Side-chain replacements in a minibinder designed against ribosomal silencing factor RsfS

Target, RsfS from Acidobacteriota (possibly a single domain of the protein): MTLDSRLATVVDAARSKKAFRIRLVDVSQIASFTDTMAFMSGGSDRQNRAIAEAIEDALKLADERPISREGEANGNWVLLDYGNLVVHVMDEETRRHYNLEGLWSTGLELELPAETHPDSEVRS

Starting minibinder, 66 residues: MELTEEERRRRRRRIRRLFLLVLTLMMSGASRERIRRVLRAALRAIERLGDPKTYRIAEELYEIVQ

Backbone model:
């Protein structure tokens, strides 16, 4: 599965659970341990877990599983490590408190992939 | 010294795991002192691998933990 296809899958899955403030940052030129950071938020720990589960389920259909999953017990910050992609699902308060996105501010923010399956419509 | 592609991947994975360990400690609400101690160990590992870009990011994270 290509990186672009993985990113589209992640964003579509996150949108299906109404994740907001989705940001993709290409960090491959400023760090060597991964290529892309994805940041997104849900409105509650339950929604954050649902977003993370939707992402895992969607990538599993493409036979991709995370190397690790961290933070699931609390839900205010769930991290999915896919190697060349690291996904952060964080509530807004946690995002503001740590400002992890600031670490990657010299990276290249990517445009979100076009919706493949819009929330209001499903195609076969 | 030249590293094989597999050795480079393994070292990148180790750096990623150390970085993610620091984030996990932050998620758990560990003390600033504990987080910074683990982060200093990660910085030493990154320096050993000769990865100045990742070293700079880890230094910035060290300042965020304050």
């Amino acid at each position: 599965m290509t990186l672009d296809s993985r990113l589209a899958t992640v964003v579509d899955a996150a949108r299906s659970k109404k994740a907001f403030r989705i940001r993709l940052v290409d960090v491959s030129q400023i760090a060597s341990f991964t290529d892309t950071m994805a940041f997104m938020s849900g409105g509650s720990d339950r929604q954050n877990r649902a977003i993370a589960e939707a992402i895992e389920d969607a990538l599993k259909l493409a036979d991709e599983r995370p190397i690790s999953r961290e933070g699931e017990a609390n839900g205010n910050w769930v991290l999915l490590d896919y190697g060349n992609l690291v996904v952060h699902v964080m509530d807004e308060e946690t995002r503001r408190h740590y400002n992890l996105e600031g670490l990657w501010s010299t990276g290249l923010e990517l445009e979100l992939p076009a919706e493949t399956h819009p929330d209001s419509e499903v195609r076969s | 010294m030249e590293l094989t592609e597999e050795e480079r991947r393994r070292r990148r994975r180790r750096i990623r795991r150390l970085f993610l360990l620091v984030l996990t400690l932050m998620m758990s609400g560990a003390s600033r002192e504990r987080i910074r101690r683990v982060l200093r160990a990660a910085l030493r590992a990154i320096e050993r691998l000769g990865d100045p870009k990742t070293y700079r990011i880890a230094e910035e994270l060290y300042e965020i933990v304050q």

The site comprised a target loop bearing Ser32 and Phe33, strands bearing Trp77, Leu79 and the acidic Glu70 and Asp81, and a helical patch of Tyr98, Leu100, Leu103 and Trp104. The binder's first helix reached across all three through residues 12 to 27, while its third helix ran from the loop to the helical patch through residues 53 to 64. All structures and binding effects described here were computed, and none is an experimental observation. Each design was made from, and compared with, the best one so far, called the working design.

Design 1. With R16G+L23K+M27I+D51E, the binder was predicted to bind the target far less readily, and the starting design was kept. No reliable complex was obtained. Binder Arg16 had formed a salt bridge with target Asp81, and binder Leu23 had rested against target Trp77, Leu79 and Leu100. Removing that charge pair and placing lysine among hydrophobic residues were both plausible causes.

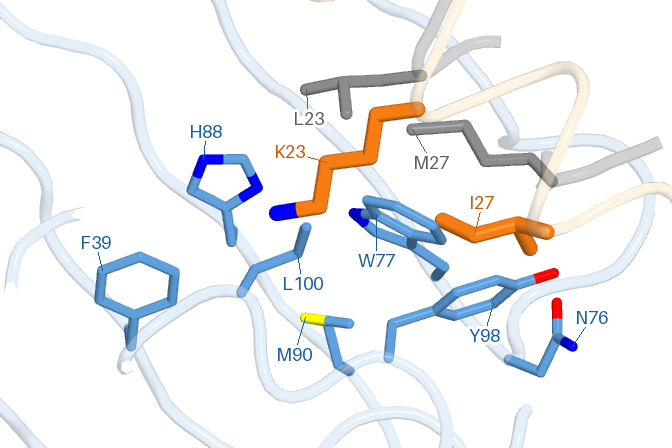
M27I and L23K overlaid on the earlier pose near target Trp77, Tyr98 and Leu100, with old side chains gray, new ones orange and target residues blue. These views use one predicted model apiece and draw its polar contacts as dashes; the text counts only contacts that most of the models share.

Design 2. The F19Y+I64M variant's predicted affinity for the target increased greatly, and it became the working design. Binder Tyr19 kept the ring contacts with target Phe33 and Trp104, reached Met37 and added a hydrogen bond to Trp104, suggesting that this largely nonpolar patch had a use for a hydroxyl. In the third helix, Met64 stayed on target Leu103 and exchanged Tyr98 for Asn99. The two contributions were not separated.

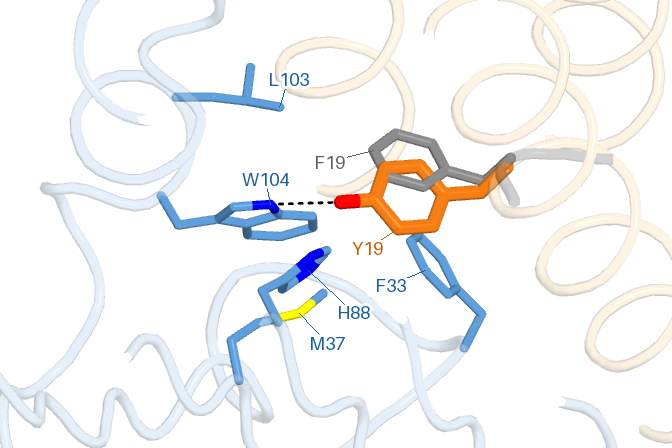
F19Y among target Phe33, Met37, His88 and Trp104.

Design 3. Swapping in L23A+E60K left predicted binding much like that of the working design, and neither was kept. Binder Ala23 retained target Trp77 but lost Leu79 and Leu100. Meanwhile, binder Lys60 gained a hydrogen bond to the backbone of target Gly102, and binder Tyr19 one to target His88. These gains may have offset the lost packing, or both effects may have been small.

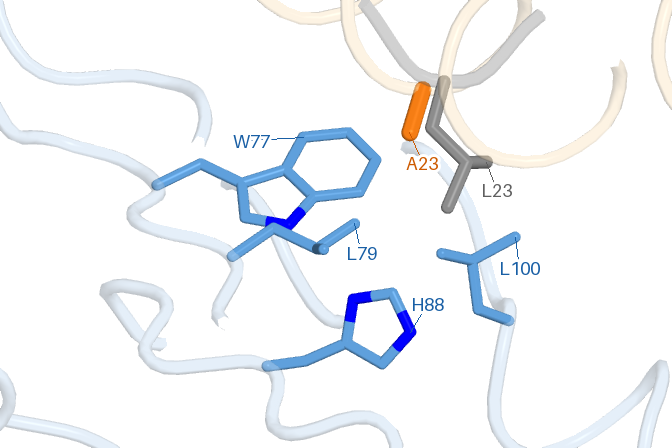
L23A facing target Trp77, Leu79, His88 and Leu100.

Design 4. Carrying L49N+M64Q, the binder was expected to bind less readily, and the pair was dropped. Position 49, in the binder's second helix, had only grazed target Ser32. Binder Met64 had packed against target Asn99 and Leu103, which glutamine merely brushed, so the loss of a nonpolar partner for Leu103 seemed the likelier cause.

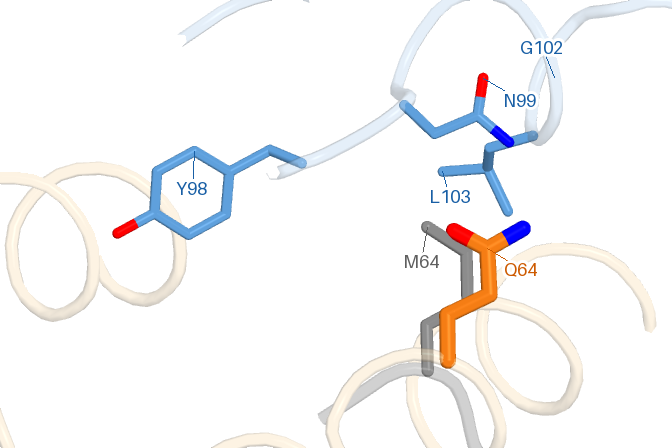
M64Q beside target Tyr98, Asn99 and Leu103.

Design 5. The I15L+R16W+L49F+K53Q variant's computed affinity decreased, and it was set aside. Binder Leu15 still met target Phe33, and binder Gln53 made new hydrogen bonds to target Ile30 and Ser32. Tryptophan at 16 lay against target Asp81 but could not pair with its charge, and binder Asp51 lost its hydrogen bond to target Ser32. These and other losses apparently outweighed the new contacts.

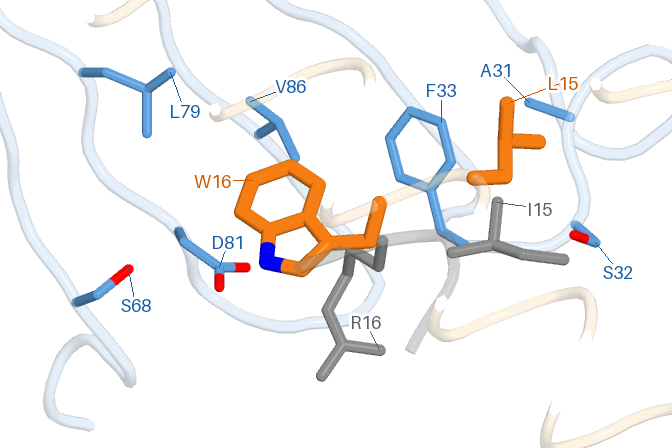
R16W and I15L near target Phe33, Asp81 and Val86.

Design 6. Introducing M27R+S28D gave a stronger predicted binder, which became the working design. Binder Met27 had packed against target Glu70, Trp77 and Leu79; arginine kept only Trp77 but also hydrogen-bonded to its backbone. Binder Asp28 scarcely reached target Asn74. Elsewhere, binder Arg16 gained a hydrogen bond to the target Phe33 backbone, and binder Tyr19 one to target His88. A long, positive side chain may have suited the surroundings of target Glu70, although arginine was not tested alone.

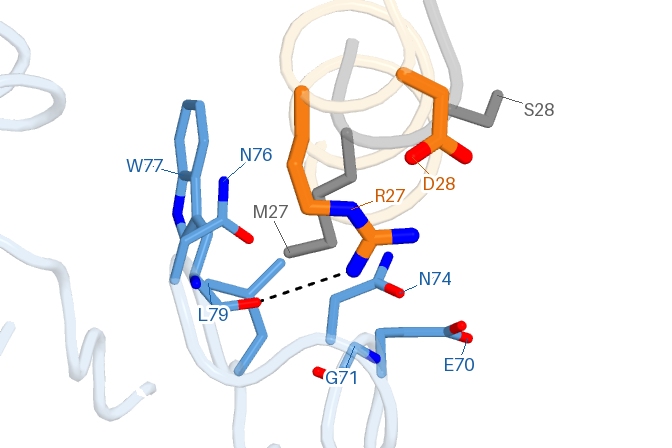
M27R and S28D near target Glu70, Asn74 and Trp77.

Design 7. With R16K+R17M+Y19S+M64S, the binder was predicted to bind far less readily, and all four were discarded. The variant could not be placed with confidence. Serine was presumably too small to replace binder Tyr19 against target Phe33, Met37 and Trp104, or binder Met64 against target Leu103. Keeping a positive charge at position 16 did not preserve the modelled complex.

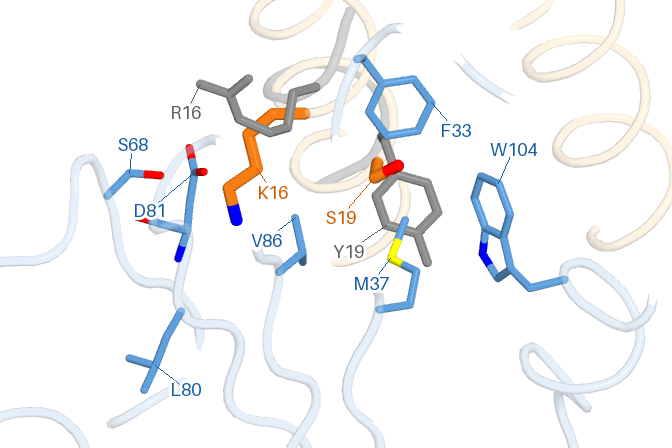
R16K and Y19S overlaid on the earlier pose near target Phe33, Asp81 and Trp104.

Design 8. The L23D+K53M variant's predicted affinity fell sharply, and it was not kept. No dependable pose emerged. In the earlier arrangement, aspartate at 23 would have faced target Trp77, Leu79 and Leu100, a costly setting for a charge. Binder Lys53 had also hydrogen-bonded to the backbone of target Gln29, a role for which methionine is poorly suited.

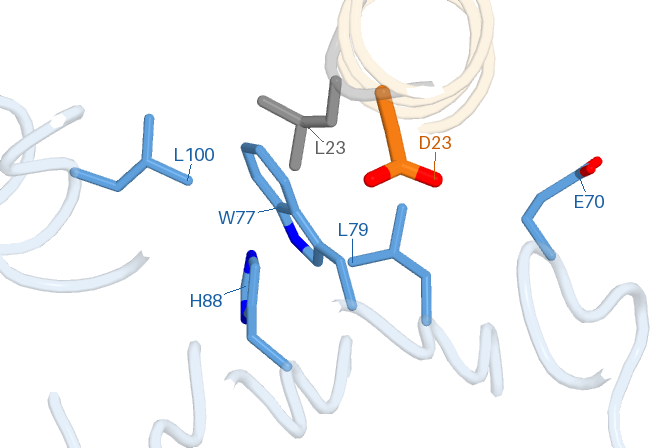
L23D overlaid on the earlier pose beside target Trp77, Leu79 and Leu100.

Design 9. Swapping in R16M+E60Q produced a weaker predicted binder, so the working design stood. Methionine at 16 packed against target Phe33, Thr34 and Val86, but lacked arginine's salt bridge to Asp81 and hydrogen bond to the Phe33 backbone. Packing alone seemed an incomplete substitute, although binder Gln60 also loosened the contact with target Leu103, and binder Arg27 lost its hydrogen bond to target Trp77.

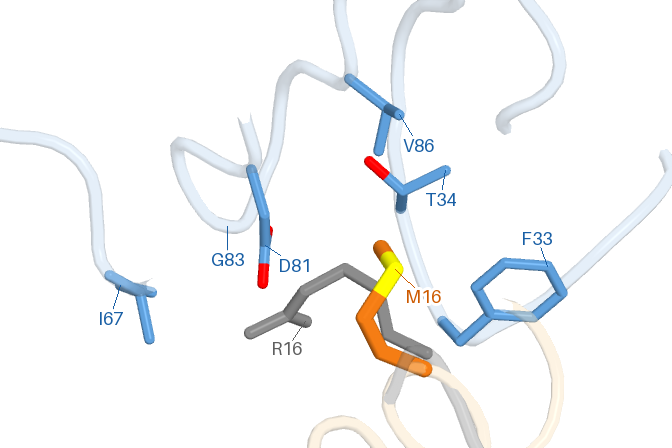
R16M near target Phe33, Thr34, Asp81 and Val86.

Design 10. Bearing R16P+D51R, the binder was predicted to bind about as before, and the pair was not adopted. Binder Pro16 touched only target Phe33, and arginine at loop position 51 gave up the hydrogen bond to target Ser32. The contacts did not explain this tolerance, particularly as proline tends to disrupt helices. The binder took a different pose, so the result said little about proline in the original arrangement.

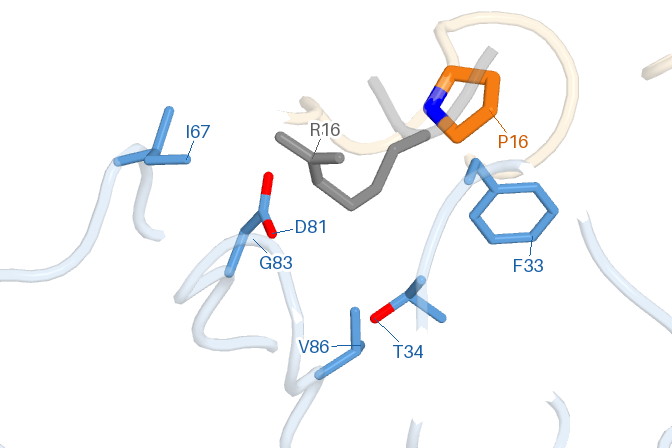
R16P with target Phe33, Asp81, Gly83 and Val86.

Design 11. The R11Y+L20I+I57V+E60K variant's modelled affinity increased, and all four replacements entered the working design. Binder Tyr11 made no stable target contact, while Ile20 skimmed the target's strands. Binder Val57 still met target Leu103 and Trp104, and binder Lys60 met Leu103 as glutamate had. With so little altered at the interface, the contacts did not reveal the source of the gain.

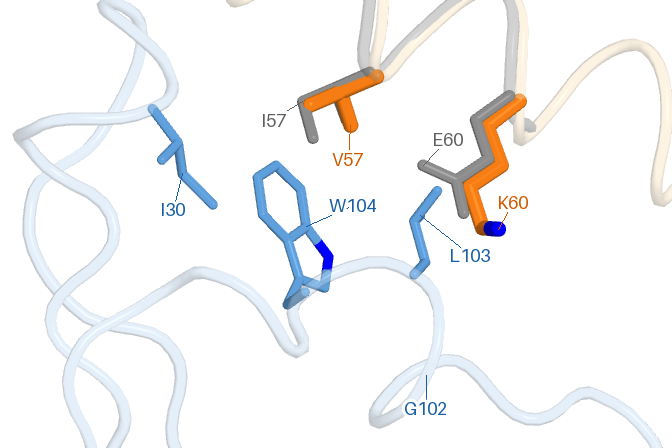
I57V and E60K beside target Gly102, Leu103 and Trp104.

Design 12. Introducing R16Q+T24N+V57F+K60L gave a much weaker predicted binder, which was rejected. Its position on the target was uncertain. Neutral glutamine at 16 could not have kept the salt bridge to target Asp81, and phenylalanine at 57 may have crowded target Leu103 and Trp104, where both valine and isoleucine had fitted.

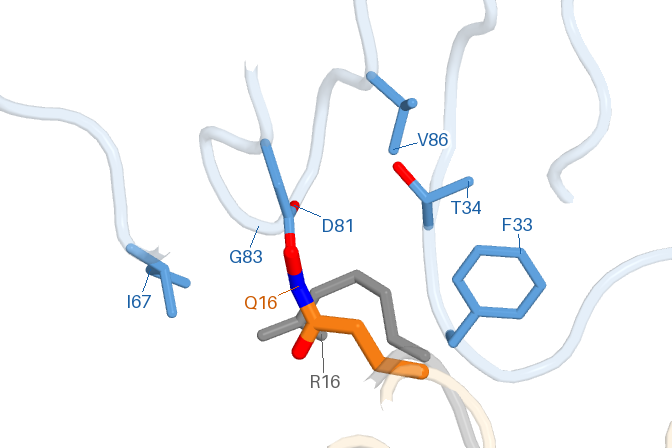
R16Q near target Phe33, Asp81 and Gly83.

Design 13. With R16Y+L23A, the binder was expected to bind far less readily, and neither was retained. Binder Tyr16 packed broadly and hydrogen-bonded to target Asp81 and the Gly83 backbone, but offered no positive charge. Binder Ala23 again lost target Leu79 and Leu100. Since alanine had been tolerated in design 3, the loss probably reflected tyrosine at 16 or the two replacements together.

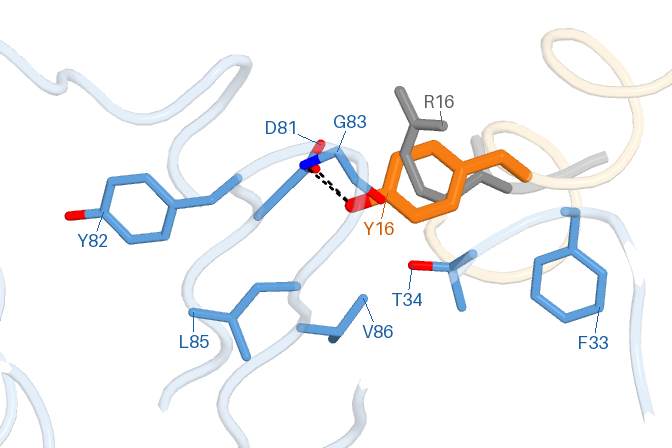
R16Y among target Phe33, Asp81, Gly83 and Val86.

Design 14. The R12T+I15L variant's predicted affinity was roughly maintained, and the working design was unchanged. Binder position 12 shifted its contact from target Ser32 to Phe33, and leucine at 15 lay against Phe33 as isoleucine had. This end of the interface appeared to accept some variation in side-chain shape.

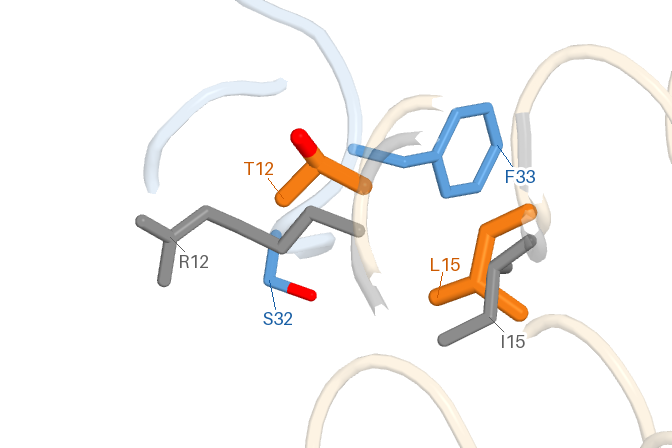
R12T and I15L beside target Ser32 and Phe33.

Design 15. Swapping in R16V+L23F+R27N+L61I made a far weaker predicted binder, and the set was dropped. No trustworthy complex was available to interpret. Both binder arginines had hydrogen-bonded to the target backbone, at Phe33 and Trp77, and shorter side chains may have failed to reach it. Phenylalanine at 23 may also have fitted poorly into leucine's space.

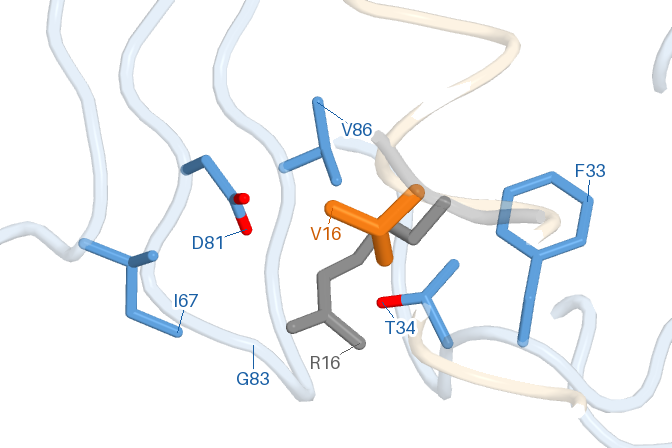
R16V overlaid on the earlier pose near target Phe33, Asp81 and Val86.

Design 16. Carrying M26S+L49F, the binder was predicted to bind much as before, and the pair was not taken forward. Binder position 26 hydrogen-bonded to target Tyr98 through its own backbone, and serine preserved both that bond and contact with Tyr98, which probably explained the tolerance. Binder Phe49 made no lasting contact with the target.

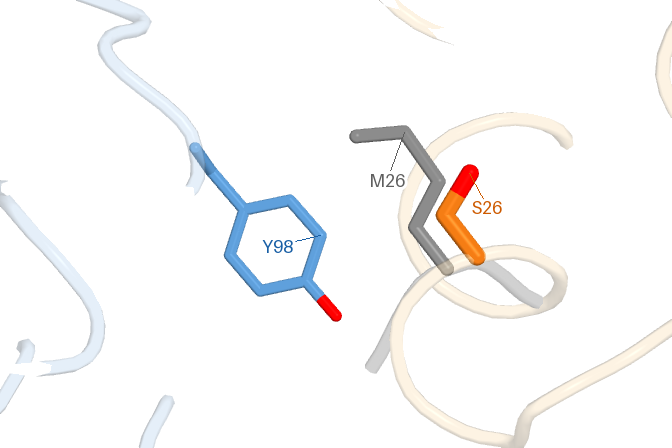
M26S beside target Tyr98.

Design 17. The R27W+K60H variant's computed affinity decreased, and it was set aside. Tryptophan at 27 lay against target Gly71, Asn76 and Trp77 but lacked arginine's hydrogen bond to the Trp77 backbone. Binder His60 only brushed target Leu103, and binder Leu23 lost target Leu79. The added aromatic surface apparently did not compensate.

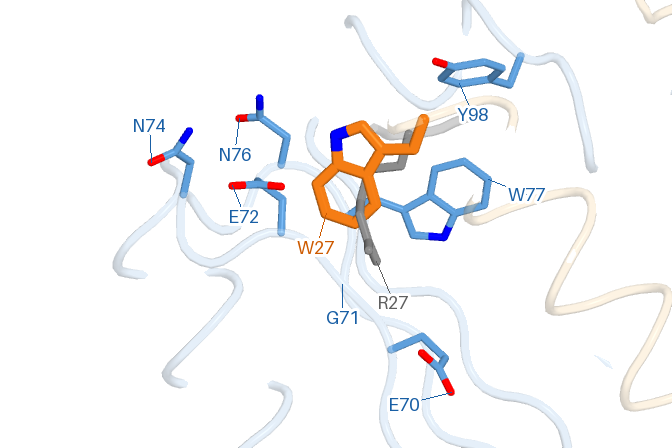
R27W near target Gly71, Asn76 and Trp77.

Design 18. Introducing R16T+I20E+D28E+D51L yielded a much weaker predicted binder, which was discarded. No pose could be assigned reliably. Removing binder Arg16 while placing glutamate at 20, near target Glu70 and Asp81, plausibly turned attraction into repulsion. Leucine at 51 also lacked a side-chain acceptor for target Ser32.

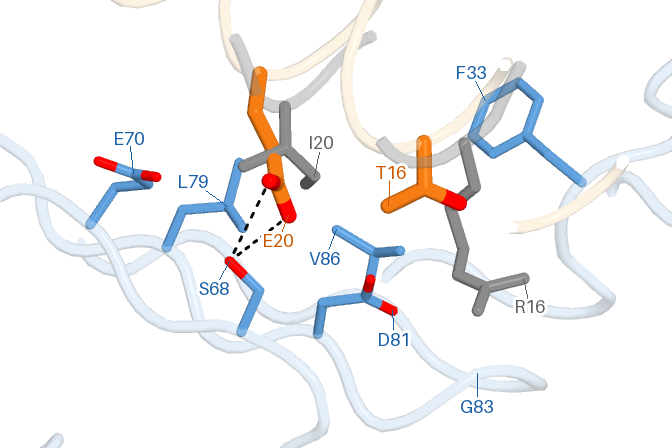
R16T and I20E facing target Phe33, Glu70, Leu79 and Asp81.

Design 19. With L23F+L61V, the binder was predicted to bind far less readily, and neither was kept. Binder Phe23 retained target Trp77 and Leu100 but lost Leu79. Binder Val61 still touched target Leu103, whereas binder Met64 no longer did. Both replacements were hydrophobic, suggesting that shape mattered at one or both positions, though the contact changes were modest for so large an effect.

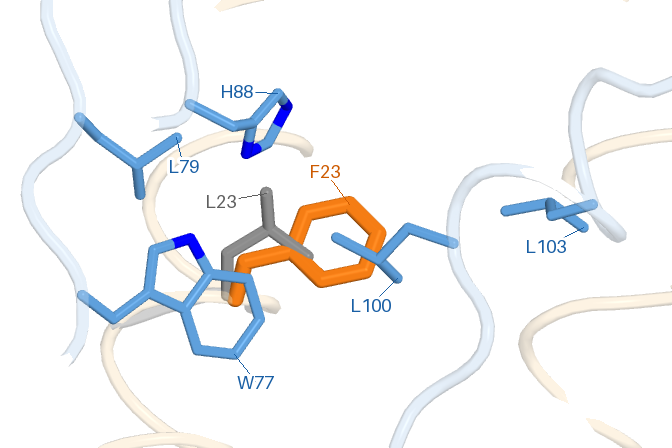
L23F among target Trp77, Leu79 and Leu100.

The best design overall was design 11, which carried R11Y+F19Y+L20I+M27R+S28D+I57V+E60K+I64M. It was predicted to bind far better than the starting design, and its interface was modelled with confidence.

Final sequence: MELTEEERRRYRRRIRRLYILVLTLMRDGASRERIRRVLRAALRAIERLGDPKTYRVAEKLYEMVQ

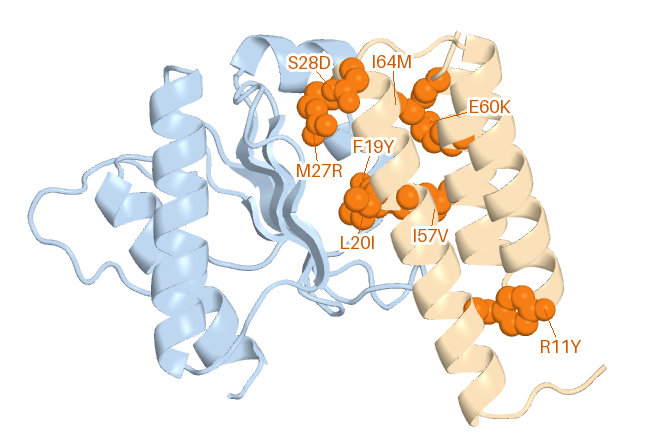
The final complex, with the target pale blue, the binder pale orange and side chains that differ from the start shown as orange spheres.

Taken together, the predictions favored a first helix that combined packing with specific polar contacts at positions 16, 19, 23 and 27. Arginine at 16 paired with target Asp81 and bonded to the Phe33 backbone. Tyrosine at 19 packed among target Phe33, Met37 and Trp104 while hydrogen-bonding to His88 and Trp104. Leucine at 23 spanned target Trp77, Leu79 and Leu100, and arginine at 27 reached the Trp77 backbone. In the third helix, the favored arrangement covered target Leu103 with the binder's Val57, Lys60, Leu61 and Met64, while the binder's polar Asp51, Lys53 and Thr54 held the target loop. Binder positions 12, 15, 26 and 49 appeared more permissive.

The predictions disfavored designs with charged or aromatic residues at 23, an acid at 20 facing the target's acids, serine at 19, a bulky ring at 27 or 57, or polar residues at 64. Every design that replaced binder Arg16 also fared worse, except one that adopted a different pose. Because replacements were always made in groups, these preferences remained inferences from combinations.